# Mutating a minibinder against a DUF86 domain-containing protein

The target is a DUF86 domain-containing protein from Pseudomonadota.

Target sequence: MPPKGILRARAYVEHILAAAERIRLYTARLSEDEFRASSMTQDAVIRNLEVIGEACRNILRHHPDFAAAHPDIPWRSPYEMRNALAHAYFAVDLATTWQTIQTDLPAFAALVSALLPEPP

Starting minibinder: SPMTEAERKKTLEVANARLIQIKKWIRNYKISKKKKKKFKEYKKLAEDEDVDLRELSAKVKKLAAKVYKVVLKQNQ

Folding the sequences together gives this model.
């Protein structure tokens, strides 16, 4: 049975994966132009990027040994993105957001999914 | 032990995700010529059906950790 700290860290990983999946579903049939035209979709994506960034911050702050055991995973990157979004007044960089959700986020989700045990 | 097809697919998916991350870091940070050469080698090997995928995956994971350490230092 894994230690309780590992179980709690894995719960944050599950939150990351759930938020990444919501973003994938929300944008699955959109072009970049359609994403840029939908403020409702933009808000939903940004909210889930914030969820991902906060989960990574919690892993770094509350489970540093878990983060250190996986030095190949850029735990700070989603947190830095979340910080940039939190400091934006009115002008989210939609081109960067689109690139993030199309490439960087699926890659990050694949990396962190490997931290969960495989189902029986 | 031999890999199942499902294990092979997942291992390759994770290795490719790490290669995507390394490529982004190489684009945005000052990464050594030696590390860039390893990236190109591993990217090519990931397309080789005959590659020892466990060995490749371990090498890509190590390279990702080394590159990210450089990235963190350049962000200080």
């Amino acid at each position: 049975m894994p230690p309780k700290g590992i179980l709690r860290a894995r719960a944050y990983v599950e939150h990351i994966l759930a938020a990444a999946e919501r973003i994938r579903l929300y944008t699955a049939r959109l072009s970049e132009d359609e994403f840029r035209a939908s403020s409702m979709t933009q808000d939903a994506v940004i909210r889930n990027l914030e969820v991902i960034g906060e989960a990574c911050r919690n892993i770094l702050r509350h489970h540093p040994d878990f983060a250190a055991a996986h030095p190949d995973i850029p735990w700070r990157s989603p947190y830095e993105m979340r910080n940039a979004l939190a400091h934006a007044y009115f002008a989210v960089d939609l081109a960067t957001t689109w690139q993030t959700i199309q490439t960087d986020l699926p890659a990050f989700a694949a990396l962190v999914s490997a931290l969960l045990p495989e189902p029986p | 032990s031999p890999m199942t097809e499902a294990e092979r697919k997942k291992t390759l998916e994770v290795a490719n995700a790490r290669l995507i991350q390394i490529k982004k870091w190489i684009r945005n940070y000052k990464i050594s010529k030696k590390k860039k050469k390893k990236f190109k080698e591993y990217k090519k090997l990931a397309e080789d059906e005959d590659v020892d995928l466990r060995e490749l995956s371990a090498k890509v994971k190590k390279l990702a950790a080394k590159v990210y350490k450089v990235v963190l230092k350049q962000n200080q």

All structures and changes in binding described here come from computation, not from experiment.

## Q21F/K40E/Y68N

What happens with a mutation in each of the binder's three helices?

Result: The variant outperforms the starting design by a wide margin in silico, and all three mutations carry forward. Binder Q21 rested only on target P74, whereas F21 also reaches D104, A107, F108 and L111, a largely nonpolar patch. Binder Y68 lay against target I73 and P74 and hydrogen-bonded to the R76 backbone; the smaller N68 bonds to the backbone of P71 and I73 instead. Position 40 makes no lasting target contact either way. No single mutation can claim the gain.

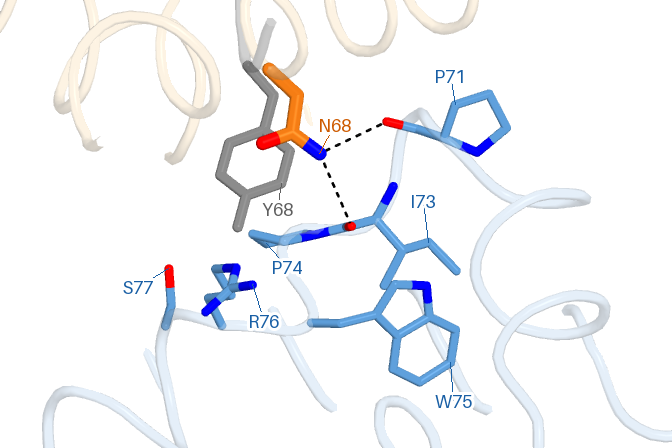
Y68N near target P71, I73, P74 and R76, with the old side chain gray, the new one orange and target residues blue. Here and below, any dashes link polar atoms that lie close in one sampled model; the text counts only contacts that most of the models share.

## V14L

How does a slightly longer hydrophobic side chain fare in helix 1?

Result: V14L outperforms the best design so far in silico and is kept. Valine only grazed target A110 and L111, while leucine settles against both and extends to A114. The added reach probably buries more nonpolar surface.

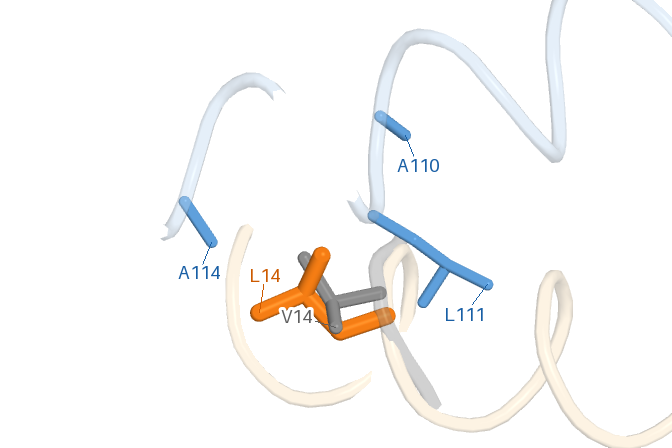
V14L beside target A110, L111 and A114.

## A17Y/R18I/N75H

What about two neighboring mutations in helix 1 and one near the binder's end?

Result: In silico, this variant badly underperforms the best design so far. Binder A17 sat against target A107 and L111, R18 formed a salt bridge with D72, and N75 brushed E80. The variant has no reliable pose, so crowding by tyrosine and the missing salt bridge are only possible causes.

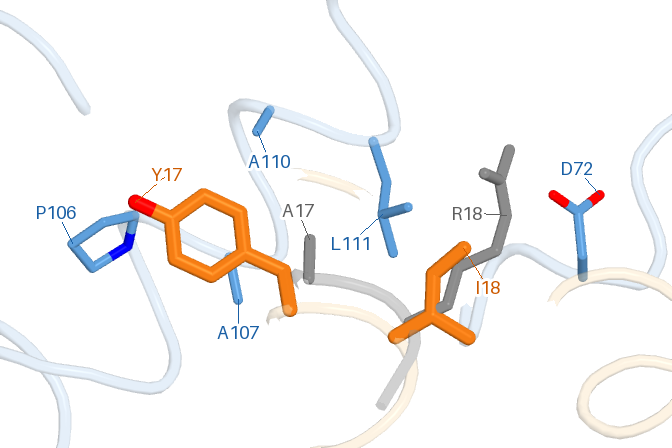
A17Y and R18I near target D72, A107, A110 and L111.

## I20T/K24M/A65K

Does it help to rearrange polar and nonpolar side chains across helices 1 and 3?

Result: The combination underperforms heavily in silico and is dropped. Binder T20 keeps isoleucine's contact with target A107 but loses T103. Uncharged M24 cannot form lysine's salt bridge to target D104. K65 touches target P71 but, unlike alanine, not D72, and binder R18 stops packing against D72 too. Any of these losses could contribute.

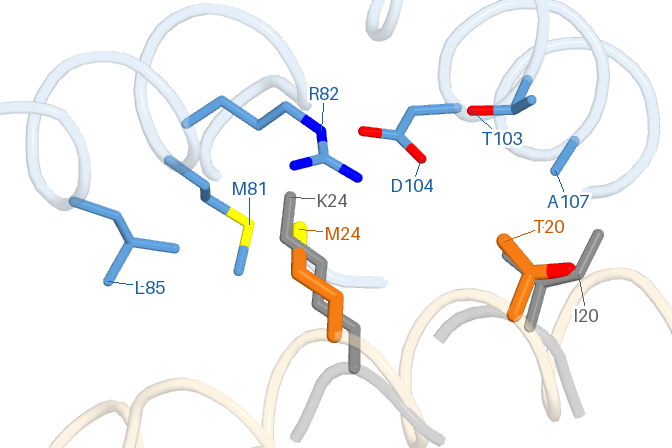
I20T and K24M near target T103, D104 and A107.

## L14K/A64L/A65L

What follows from a lysine in helix 1 and a pair of leucines in helix 3?

Result: This variant also underperforms by a large margin in silico. Binder K14 holds only target L111, giving up A110 and A114. The leucines touch the same target loop residues as the alanines did, but binder R18, N68 and L72 each lose a contact, perhaps because the bulk displaces the loop. A new salt bridge from binder K10 to target E118 does not compensate.

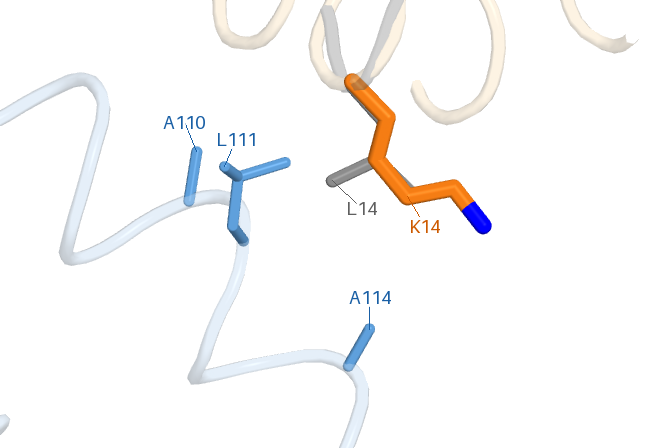
L14K beside target A110, L111 and A114.

## R18V

What does a short, nonpolar residue do at binder position 18?

Result: R18V strongly underperforms the best design so far in silico. Valine still meets target L111, but arginine's packing and salt bridge with D72 are gone. Binder L14, A65 and N68 also lose contacts, suggesting that R18 helps hold both helices in place.

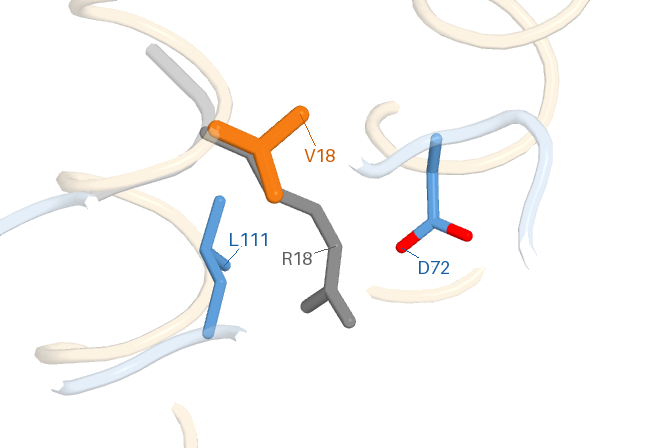
R18V with target D72 and L111.

## E13F/N68Y/L72Y

How do three aromatic side chains fare together?

Result: The trio underperforms sharply in silico. Binder F13 lies on target A110, as glutamate did. Y68 rests on target D72, I73 and P74 but gives up asparagine's backbone hydrogen bonds. Binder Y72 retains leucine's contact with target R76 and bonds to the W75 backbone, while L14 slips off A114. The lost bonds at position 68 are a plausible cause, though not an isolated one.

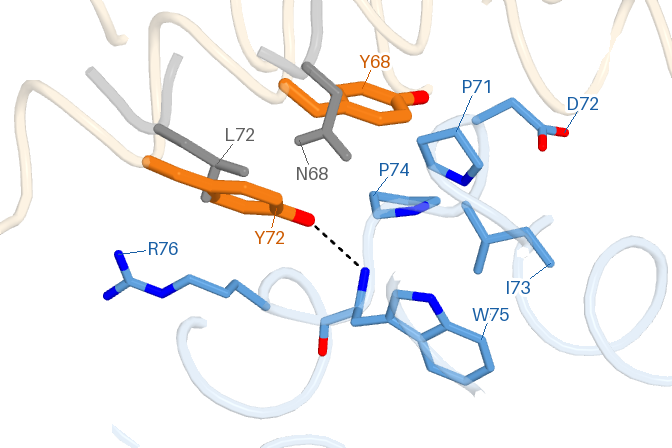
N68Y and L72Y along target residues P71 to R76.

## A17E

What is the effect of an acidic residue at binder position 17?

Result: In silico, A17E underperforms the best design so far by a long way. Glutamate keeps alanine's contacts with target A107 and L111 and adds A110, placing a charge against nonpolar surface. Binder F21 and W25 gain contacts as E13, L14 and A65 lose some, as though the binder shifts to make room.

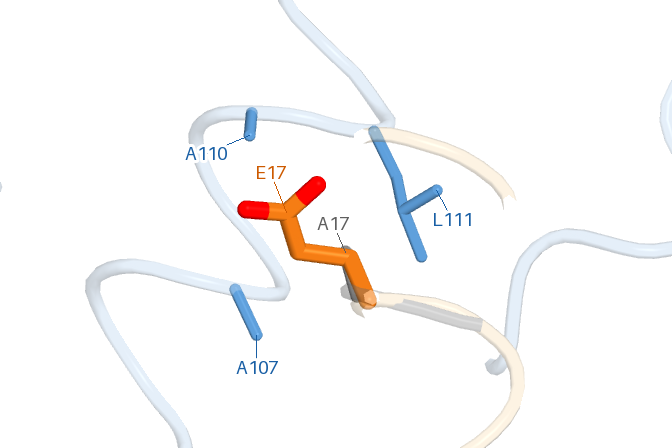
A17E beside target A107, A110 and L111.

## E13F/L14V/K61I

What if two charged residues turn hydrophobic and position 14 returns to valine?

Result: The variant underperforms severely in silico. Previously, binder E13 and L14 covered target A110, with L14 also on L111 and A114, and K61 lay against D72. Valine is already the less favored residue at 14, but without a dependable pose the blame cannot be apportioned.

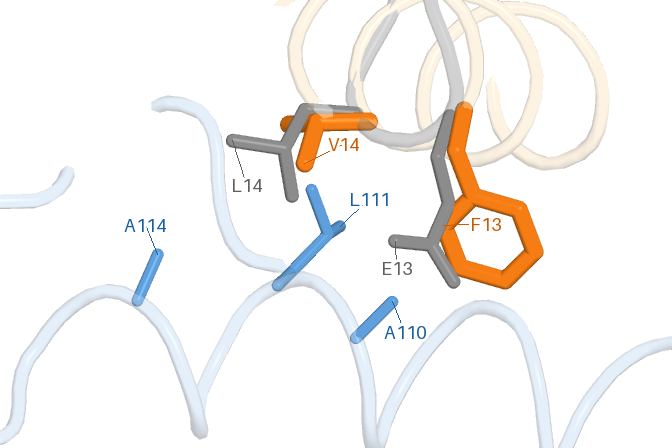
L14V and E13F near target A110, L111 and A114, with the variant laid onto the earlier design's pose.

## A17L

Does leucine suit binder position 17?

Result: A17L greatly underperforms in silico. Alanine fitted against target A107 and L111, whereas the leucine variant cannot be placed with confidence. Since glutamate and the tyrosine-containing variant also fared poorly, size seems the likeliest constraint here, whatever the polarity.

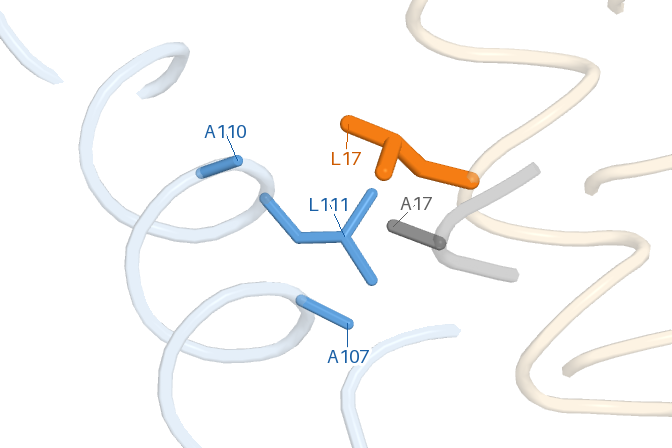
A17L near target A107, A110 and L111.

## A65L

What does this helix 3 mutation do on its own?

Result: It underperforms the best design so far by a wide margin in silico. Leucine touches target P71 and D72 just as alanine did, but binder R18 and A64 stop packing against D72, and N68 loses its bond to the I73 backbone. A larger side chain probably props the helix away from the target loop, which would fit the earlier A65K variant too.

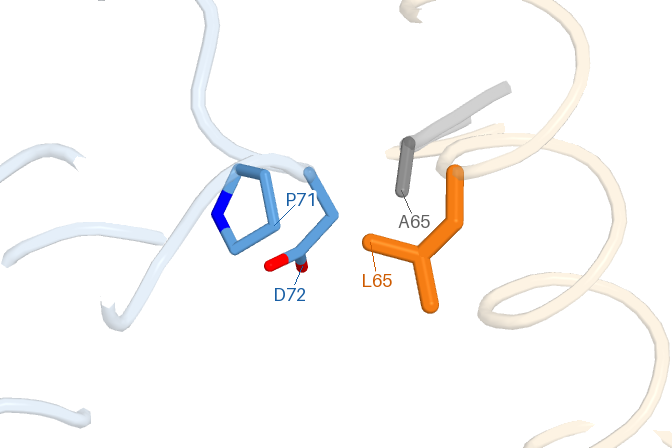
A65L with target P71 and D72.

## K61Y

How does an aromatic ring compare with lysine at binder position 61?

Result: K61Y underperforms drastically in silico. Lysine lay against target D72, and the tyrosine variant yields no trustworthy pose. A flexible, positive side chain may suit this acidic neighbor, consistent with the K61I variant, although no salt bridge was modelled there.

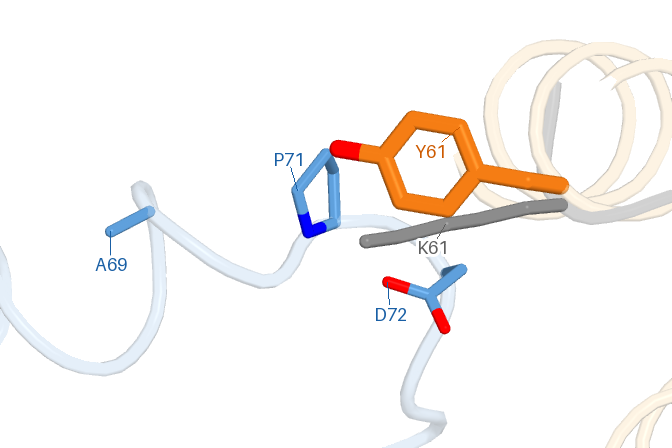
K61Y near target A69, P71 and D72, with the variant laid onto the earlier design's pose.

## L14A

What happens when binder position 14 shrinks to alanine?

Result: L14A underperforms in silico, though less steeply than the preceding variants. Alanine only skims target L111 and leaves A110 and A114. Elsewhere, binder W25 gains target S77, and N68 switches a backbone bond from I73 to D72. As with valine, the side chain appears too short to cover the patch.

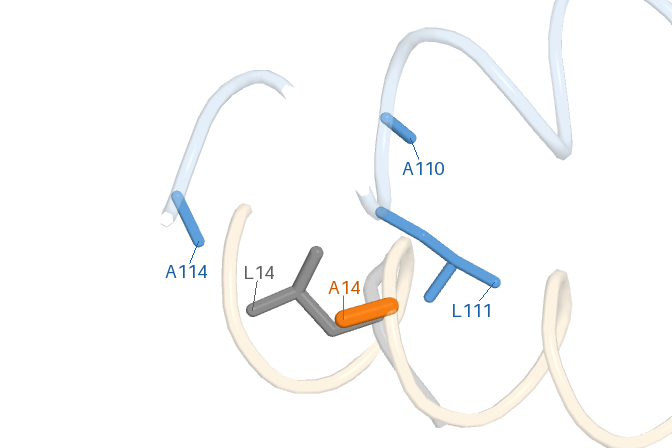
L14A beside target A110, L111 and A114.

## K24W

How does tryptophan fare at binder position 24?

Result: In silico, K24W underperforms the best design so far heavily. Lysine's salt bridge with target D104 gives way to a glancing contact with E80, and binder A65 comes off D72. Together with the K24M variant, this suggests that the acidic surroundings favor a positive charge.

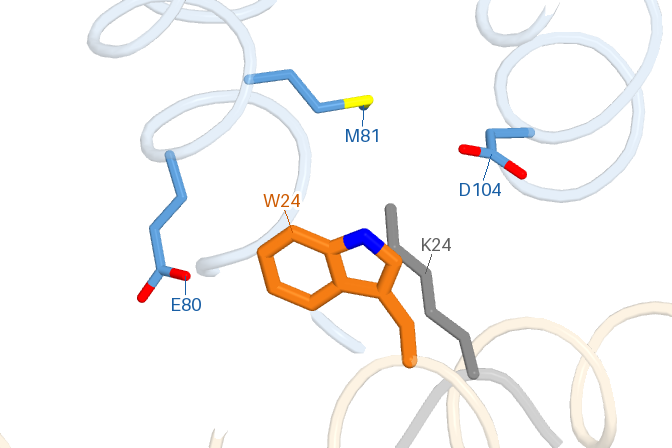
K24W near target E80, M81 and D104.

## R18K

What about exchanging one positive side chain for another in helix 1?

Result: R18K underperforms by a large margin in silico. Lysine preserves the salt bridge with target D72 and the packing on D72 and L111, so local contacts do not explain the drop. Binder E13, L14 and A65 lose contacts while F21 gains target S77, hinting at a shifted pose. Charge alone is apparently not enough.

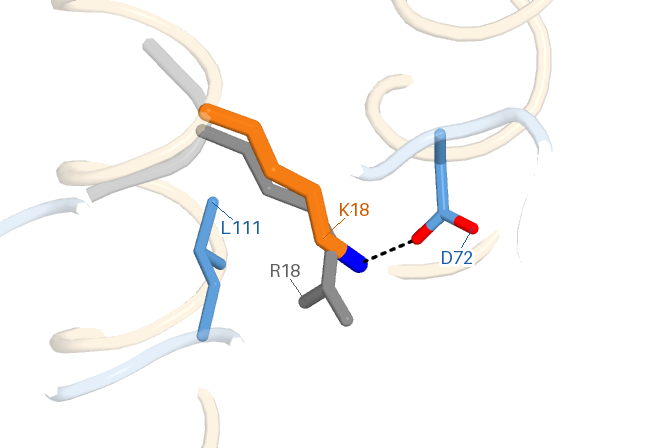
R18K with target D72 and L111.

## F21L

What changes with an aliphatic side chain at binder position 21?

Result: F21L roughly matches the best design so far in silico, and phenylalanine stays. Leucine keeps target P74 and A107 but no longer reaches D104, F108 or L111. Binder N68 gains P74, and E13 leaves A110. The ring's wider footprint seems dispensable, so nonpolar contact with P74 and A107 may be what counts.

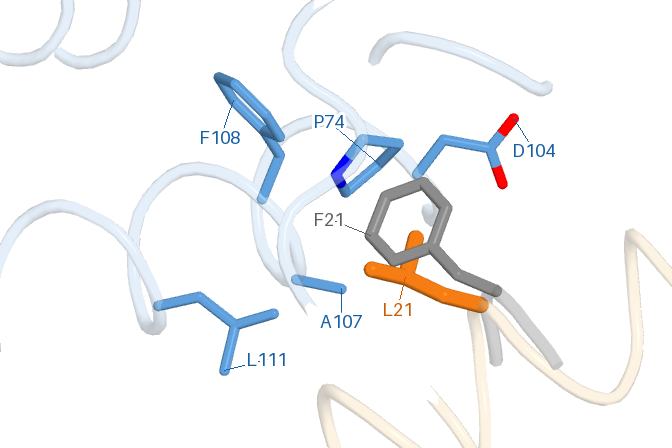
F21L among target P74, D104, A107, F108 and L111.

## N68V

How does a nonpolar residue of similar size do at binder position 68?

Result: The variant strongly underperforms in silico. Valine's side chain cannot form asparagine's hydrogen bonds to the backbone of target P71 and I73, and it only brushes P71 and D72. Binder R18 also loses its packing on D72. The loop's exposed backbone seems to favor a compact polar partner.

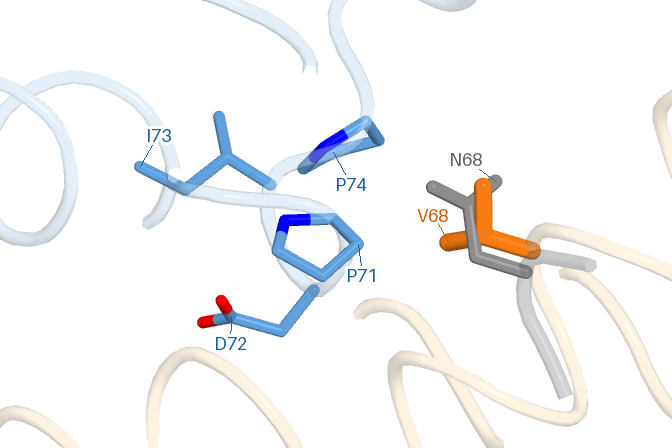
N68V beside target P71, D72, I73 and P74.

## E13F/F21W/A64M

What comes of enlarging three binder side chains at once?

Result: In silico, the combination underperforms badly. Binder F13 stays on target A110. W21 gains target S77 and a bond to the D104 backbone but lets go of A107 and L111, while M64 stretches beyond D72 to P74 and L111. New polar links join binder K10 to target E118 and binder N75 to E80, yet R18 stops packing on D72. Crowding is possible, but the contacts single out no culprit.

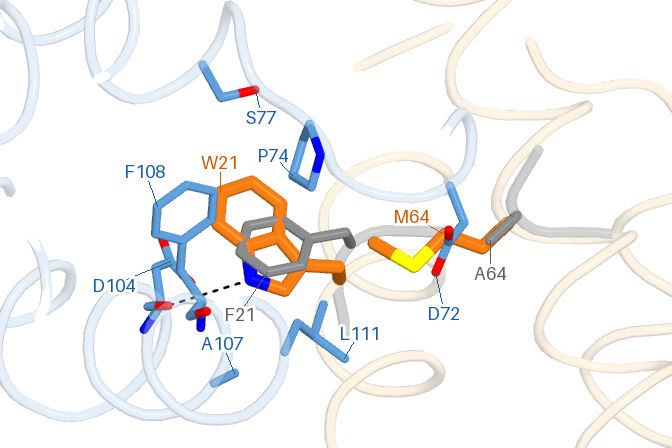
F21W and A64M near target D72, P74, S77, D104, F108 and L111.

## R18Q/W25Q/A64G

And what of two glutamines in helix 1 with a glycine in helix 3?

Result: The variant performs about level with the best design so far in silico and is not adopted. Binder Q18 replaces the salt bridge to target D72 with a hydrogen bond and stays on L111. Q25 and G64 only skim the target, where tryptophan rested on P74 and alanine on D72. Binder E13, L14 and A65 lose contacts, possibly offset by new ones, including a bond from binder Y29 to target E80. In this combination at least, position 18 needs no charge.

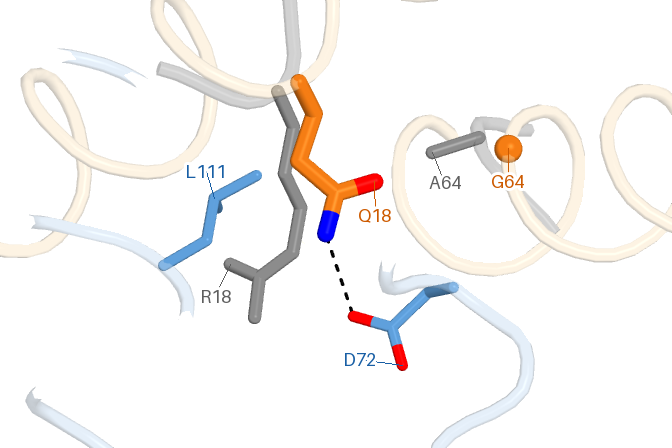
R18Q and A64G with target D72 and L111.

## The final design

The best design overall carries V14L/Q21F/K40E/Y68N. It far outperforms the starting design in silico, and its interface is predicted with confidence.

Final sequence: SPMTEAERKKTLELANARLIFIKKWIRNYKISKKKKKKFEEYKKLAEDEDVDLRELSAKVKKLAAKVNKVVLKQNQ

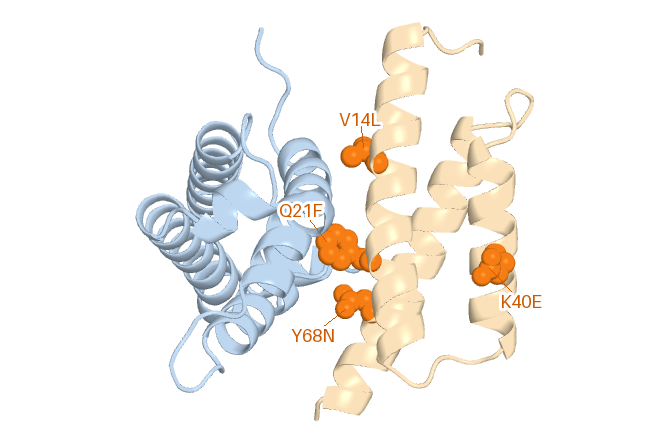
The final complex, with the target pale blue, the binder pale orange and side chains that differ from the start as orange spheres.

## What this target wants from a binder

Along the target helix bearing A107, A110, L111 and A114, the predictions favor nonpolar side chains of the right size on binder helix 1: leucine at 14, a small alanine at 17, and phenylalanine or leucine at 21, which also covers target P74. Lysine is favored at 24, opposite target D104.

At the target's P71 to P74 loop, they favor arginine at binder position 18 to engage D72, although glutamine is tolerated in one combination. On helix 3, they favor lysine at 61, alanine at 65 and asparagine at 68 to hydrogen-bond with the loop backbone. Position 64 is probably best kept small, though it was only changed alongside other positions.

The predictions argue against bulk at 17 or 65, a shorter side chain at 14, aromatics in place of K24 or K61, valine at 18 or 68, and even the conservative R18K. Added contacts often accompany poorer predicted binding here, so a close fit appears to matter more than a larger footprint.